Engineer: The target is ribosomal protein L35Ae: MATDRLYSKGRVLGYERAMRNQNPNTSLIQVEGVQTTKDAQFYLGKRIAYVYRAKREVNGSKIRVIWGRIARTHGTNGVVKARFRNNLPPKSFGASVRIVSSQGT

The starting design is a 93-residue minibinder: ESKEELMEEFKNVAFEQAKKQGISAEDLAFIIILALQAYLKKNGGDDEKYDYYYSMIYAALGNEKKFMKFLKKFDKEDLEQALKIFKKELKLQ

In silico complex, binder last:
Amino acid sequence: MATDRLYSKGRVLGYERAMRNQNPNTSLIQVEGVQTTKDAQFYLGKRIAYVYRAKREVNGSKIRVIWGRIARTHGTNGVVKARFRNNLPPKSFGASVRIVSSQGT
Amino acid sequence: ESKEELMEEFKNVAFEQAKKQGISAEDLAFIIILALQAYLKKNGGDDEKYDYYYSMIYAALGNEKKFMKFLKKFDKEDLEQALKIFKKELKLQ
């Protein structure tokens, strides 16, 4: 585990499902290199960022970020549930995210 | 070392050392905002301010003059701390 790194990478799998519907408030994230729930527990509470390119510039850049936090583990395969400040768009499925892994100390 | 010397070193790490390592501009901006995290928390940083700073840092990486102007916003102690963290992430001494 790279505990002294500032960030790890992950991939958006899709929205959480409830009954017959999906819940866009919660996205499922596969954390790179994490294959068990035990290892996924390290990431609970960590900040997560979805970085994307928009059409319009803000402060001279078209690059935008949606920040969120990892809320819970999901299943047994190292997937986690994350809640973002704004719901991720469906085009984010399969896209990379960045997870803050530093402890801030 | 003076604030100006810290700013110059920060610029050289961002534009020379990180480029040598093949770090993308997206990853580099992310590293820099995390290196500045203590400053952002101290100044009331929330997710909306993090979005703003990420966009501003990414734009500043396109131009050395903009990057130096961006660094002027921080006091010497914050720059020193951020540079130390930045260099550690890039495995520099």

Where do they meet?

Analyst: Binder helices 2, 3 and 5 lie against target strands and loops, where Leu6, Tyr7, Val51, Ile63, Val65, Trp67 and Val100 offer nonpolar surface alongside basic residues. All structures and binding outcomes here are computed estimates, not measurements.

Engineer: Is binder Tyr54 to Glu a gain or a loss for binding?

Analyst: A large predicted loss. Tyr54, on helix 3, rests against target Val51, Ile63 and Val65, and the mutant has no reliable placement. A charge probably suits that greasy patch poorly.

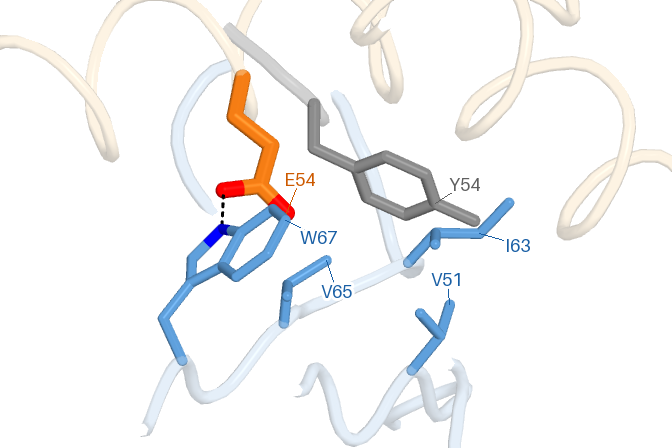
Binder Tyr54 to Glu, old side chain gray and new orange, with target Val51, Ile63, Val65 and Trp67 in blue. Dashes in these pictures mark polar contacts in a single prediction; the discussion ignores those that don't recur across predictions.

Engineer: Are Leu34 to Lys and Asp51 to Glu together expected to increase affinity?

Analyst: No, a steep decrease is expected. Leu34, on helix 2, touches target Leu6 and Val100, while Asp51 hydrogen-bonds to target Trp67. Burying lysine may be costly, but the new geometry is uncertain and either replacement could be responsible.

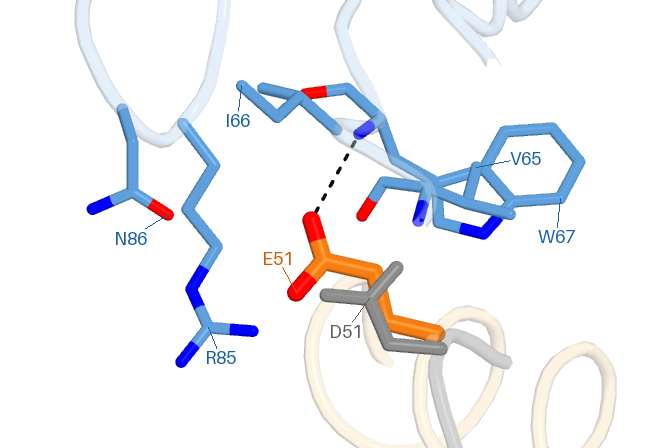
Asp51 to Glu, with target Val65, Trp67 and Arg85.

Engineer: Is predicted binding stronger or weaker with Ala59 to Val?

Analyst: About equal. Valine keeps the contact with target Gly60 and also reaches Ser61 in that loop, to no apparent benefit. Alanine stays.

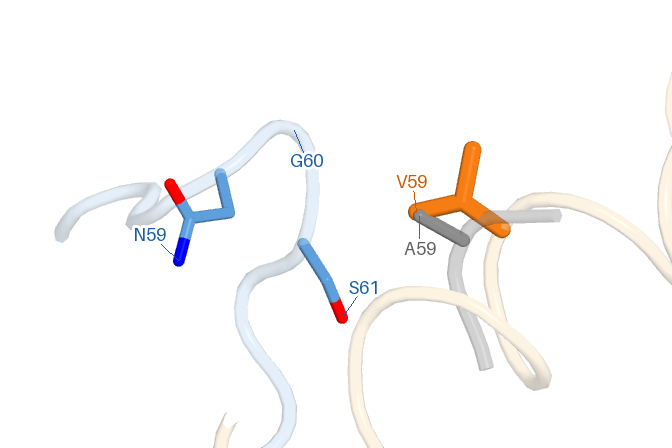
Ala59 to Val, with target Asn59, Gly60 and Ser61.

Engineer: Does Tyr52 to Trp reduce the binder's hold?

Analyst: No, the modelled hold is essentially unaffected. Either ring leans on target Asn59, and the larger finds no new partner. Tyrosine stays.

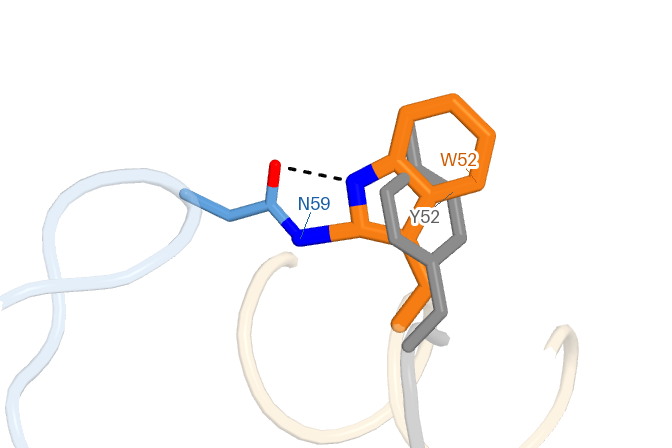
Tyr52 to Trp, with target Asn59.

Engineer: Is Phe30 to Tyr with Asp47 to Asn a gain or a loss?

Analyst: A heavy predicted loss, with no dependable complex. Phe30 nestles among target Tyr7, Ala49, Trp67 and Arg98, and Asp47 forms a salt bridge with target Arg47. The added hydroxyl, the missing charge or both could be at fault.

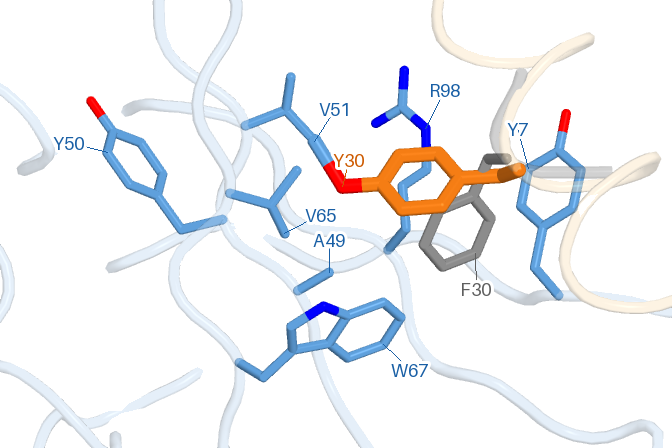
Phe30 to Tyr, with target Tyr7, Ala49, Trp67 and Arg98.

Engineer: Should Leu34 to Glu with Asp46 to Phe raise affinity?

Analyst: No, a sharp fall is expected, and the mutant cannot be placed reliably. Binder Asp46 sits in a loop without a steady target partner, so I suspect the charge beside target Leu6 and Val100, though neither replacement is isolated.

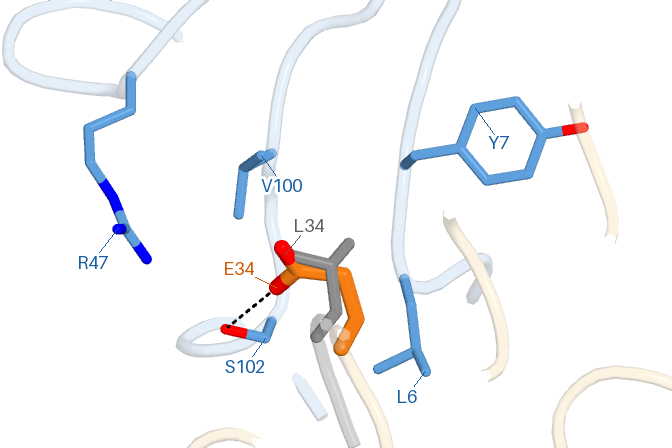
Leu34 to Glu, with target Leu6, Tyr7 and Val100.

Engineer: Ser55 to Asp with Glu89 to Tyr: stronger or weaker?

Analyst: Much weaker in the prediction, with no settled arrangement. Ser55 only grazes target Val58, Asn59, Ser61 and Ile63. Glu89, on helix 5, hydrogen-bonds to the backbone of target Leu6, a link tyrosine may not reproduce, although Asp55 could also hurt.

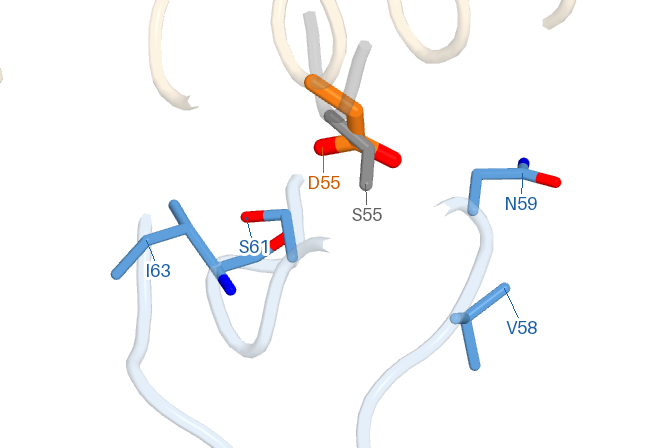
Ser55 to Asp, with target Val58, Asn59, Ser61 and Ile63.

Engineer: Does Ile85 to Phe loosen the hold?

Analyst: Yes, the predicted hold is reduced. Ile85, also on helix 5, sits against target Leu6. The mutant's contacts are uncertain, but a rigid ring may fit there less well.

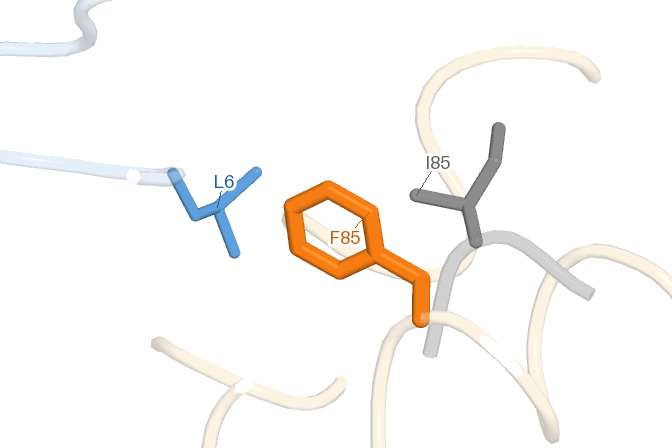
Ile85 to Phe, with target Leu6.

Engineer: Do Phe30 to Tyr and Leu34 to Tyr make a gain or a loss?

Analyst: A large computed loss, with no trustworthy docking. The original pair covers target residues including Leu6, Tyr7, Trp67 and Val100, a surface that may lack room for extra bulk and hydroxyls.

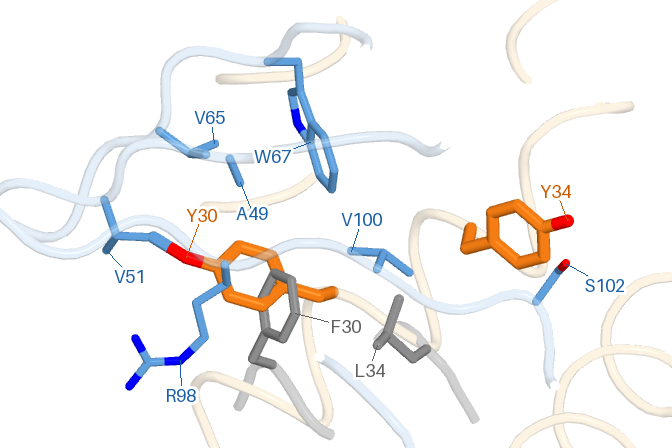
Phe30 to Tyr and Leu34 to Tyr, with target Ala49, Trp67, Arg98 and Val100.

Engineer: Is Tyr54 to His with Ser55 to Glu expected to increase affinity?

Analyst: No, a major decrease is expected, and the new contacts are unresolved. Histidine, like glutamate earlier, probably covers target Val51, Ile63 and Val65 poorly. However, both mutants with an acid at binder position 55 also fare badly, so the cause is ambiguous.

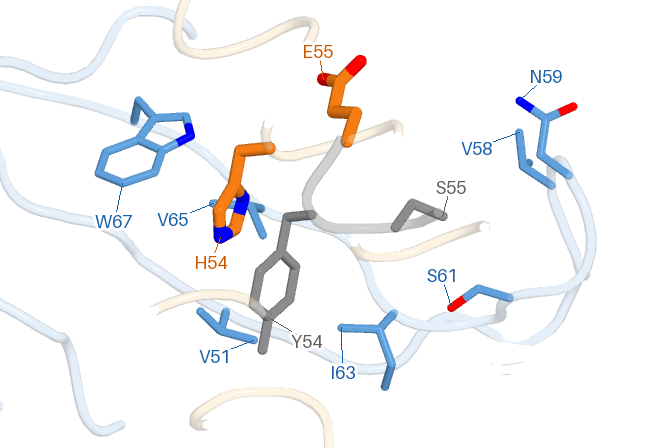
Tyr54 to His and Ser55 to Glu, with target Val51, Asn59, Ile63 and Val65.

Engineer: Ser55 to Thr with Glu89 to Asp: stronger or weaker?

Analyst: Stronger, by prediction, so this replaces the starting design as the running best. Asp89 keeps the backbone hydrogen bond to target Leu6 and adds packing and a salt bridge with target Arg5. Thr55 only brushes the target. Elsewhere, binder Asp51 gains a salt bridge with target Arg85 and packing against target Trp67, which binder Asp47 loses. The shorter acid plausibly helps, but the credit cannot be separated.

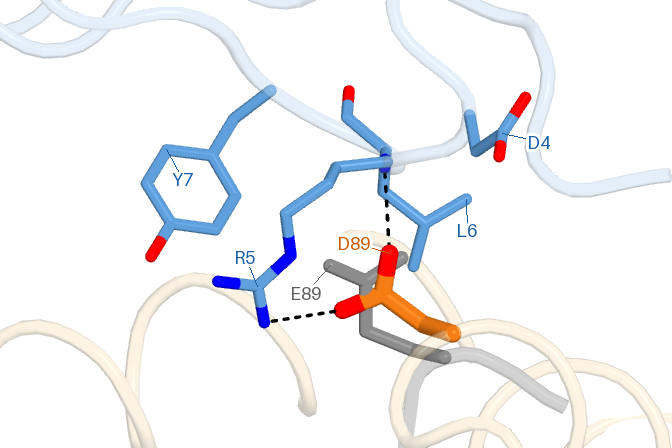
Glu89 to Asp, with target Asp4, Arg5, Leu6 and Tyr7.

Engineer: On that background, do Tyr58 to Trp and Ile85 to Tyr reduce the hold?

Analyst: Yes, the modelled hold weakens. Trp58 keeps target Ile63 and adds Ser61, but Tyr85 merely skims target Leu6 and Thr105. Binder Leu34 picks up target Tyr7, and packing against target Trp67 shifts from Asp51 back to Asp47. Poorer contact with Leu6 would fit the earlier Phe85 result, though Trp58 may contribute.

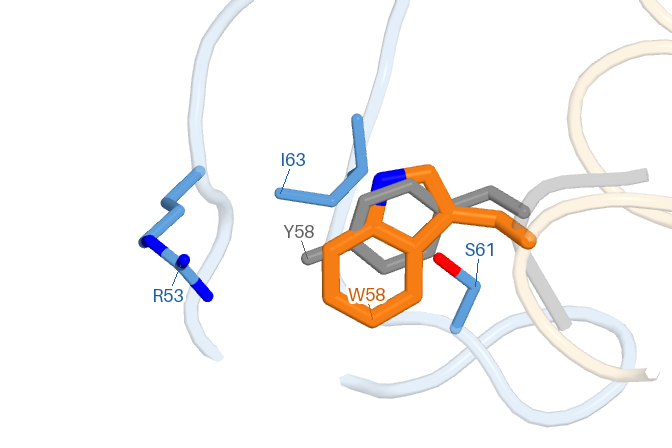
Tyr58 to Trp, with target Arg53, Ser61 and Ile63.

Engineer: Is Asp51 to Ser a gain or a loss?

Analyst: A predicted gain, carried into the running best. Serine keeps the hydrogen bond to target Trp67, while giving up packing there and the salt bridge to target Arg85. Binder Asp47 regains its Trp67 contact. Perhaps a small, neutral neighbour one turn along the helix lets that acid settle better.

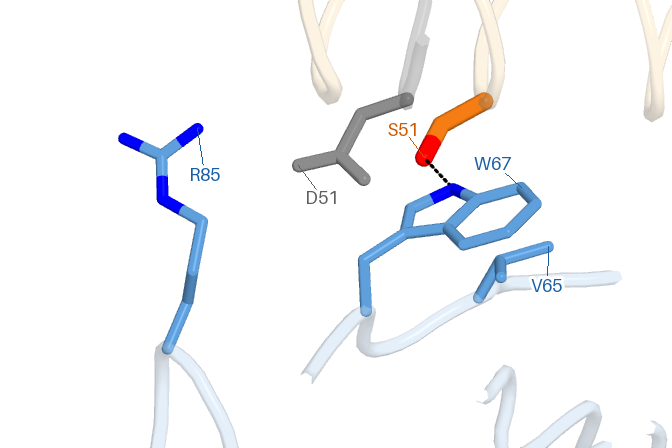
Asp51 to Ser, with target Val65, Trp67 and Arg85.

Engineer: Should Asp47 to Val increase affinity?

Analyst: No, a large drop is expected, leaving no credible pose. Asp47 now bridges target Arg47 and Arg85 and touches Trp67. Valine cannot pair with either arginine, which likely explains the drop.

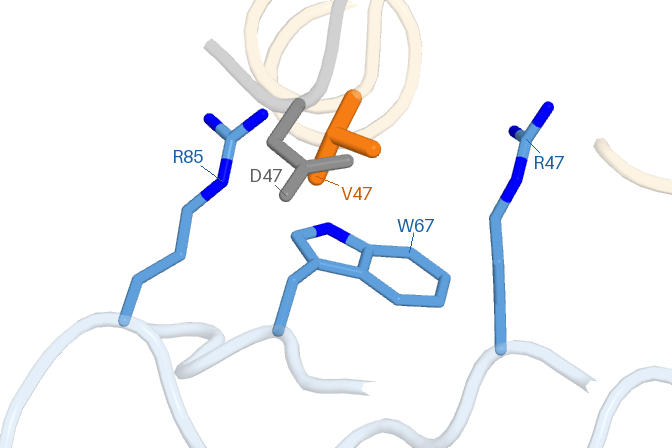
Asp47 to Val, with target Arg47, Trp67 and Arg85.

Engineer: Asp89 to Leu: stronger or weaker?

Analyst: Far weaker, as modelled, and its placement is uncertain. Leucine's side chain can supply neither the salt bridge to target Arg5 nor the hydrogen bond to the Leu6 backbone. Nonpolar bulk seems no substitute.

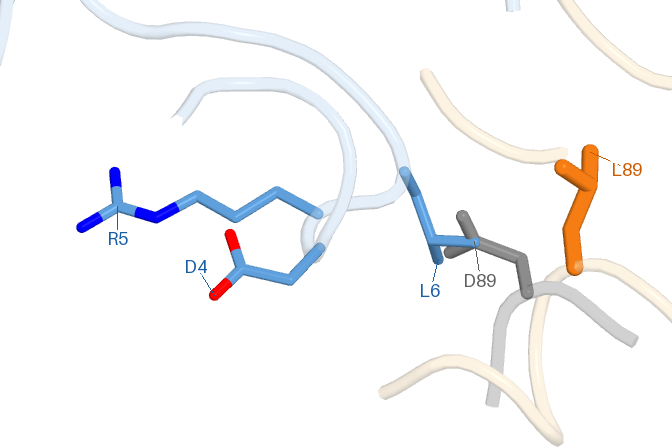
Asp89 to Leu, with target Asp4, Arg5 and Leu6.

Engineer: Does Asp89 to Tyr reduce the hold?

Analyst: Yes, the predicted hold falls greatly, with no clear bound arrangement. Tyrosine can hydrogen-bond but is bulky and uncharged, which suggests that the target's Arg5 and Leu6 loop prefers a carboxylate.

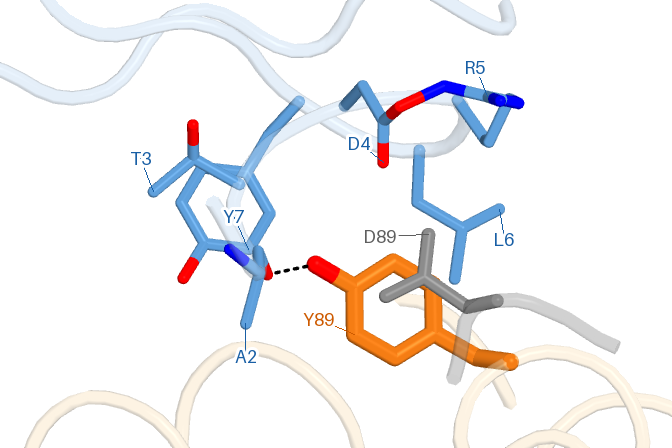
Asp89 to Tyr, with target Asp4, Arg5, Leu6 and Tyr7.

Engineer: Is Ile33 to Leu with Gln37 to Thr a gain or a loss?

Analyst: A computed gain, and both join the running best. Neither original helix 2 residue has a steady target contact. Leu33 now rests against target Trp67, while Thr37 still has no stable partner. Extra cover for the indole ring is a plausible reason, though Thr37 could act indirectly.

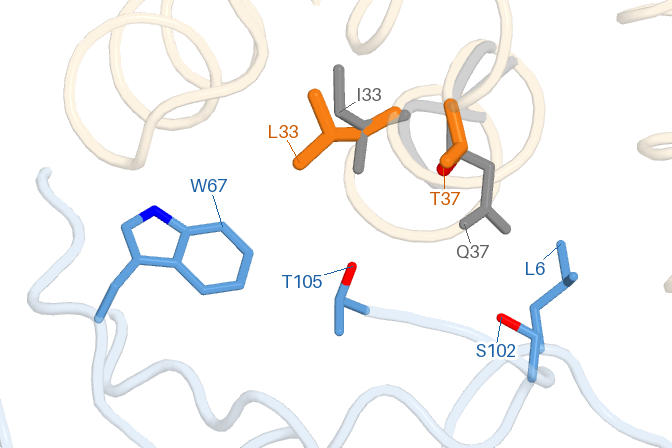
Ile33 to Leu and Gln37 to Thr, with target Leu6, Trp67, Ser102 and Thr105.

Engineer: Which design is best overall?

Analyst: The one carrying Leu33, Thr37, Ser51, Thr55 and Asp89. It has a confidently modelled interface and is predicted to bind far better than the start: ESKEELMEEFKNVAFEQAKKQGISAEDLAFIILLALTAYLKKNGGDDEKYSYYYTMIYAALGNEKKFMKFLKKFDKEDLEQALKIFKKDLKLQ

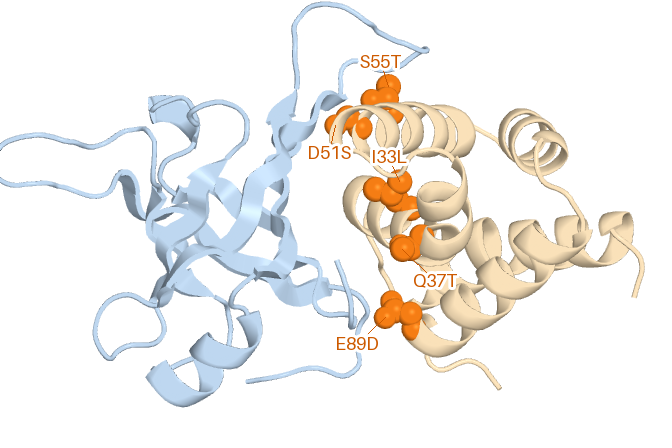
The final complex, target pale blue and binder pale orange, with side chains that differ from the start as orange spheres.

Engineer: What does this target want from a binder?

Analyst: The predictions favor a closely fitted nonpolar centre. Binder Phe30 and Leu33 meet target Trp67, Leu34 and Ile85 meet target Leu6, and Tyr54 covers target Val51, Ile63 and Val65.

Around it, they favor acids facing basic residues, especially binder Asp47 at target Arg47 and Arg85, and binder Asp89 at target Arg5. Binder Glu26 and Asp27 also pair with target Arg98, though no replacement tests them. Small hydroxyl side chains suit helix 3, where in the final model Ser51 hydrogen-bonds to target Trp67 and Thr55 to the backbone of target Ile63.

The larger side chains tried at binder positions 52 and 59 bring no predicted benefit. The predictions disfavor removing the acids at 47 and 89, placing an acid at 54 or putting a ring at 85. On evidence from paired replacements only, they also disfavor tyrosine at 30, charge or tyrosine at 34, and acids at 55.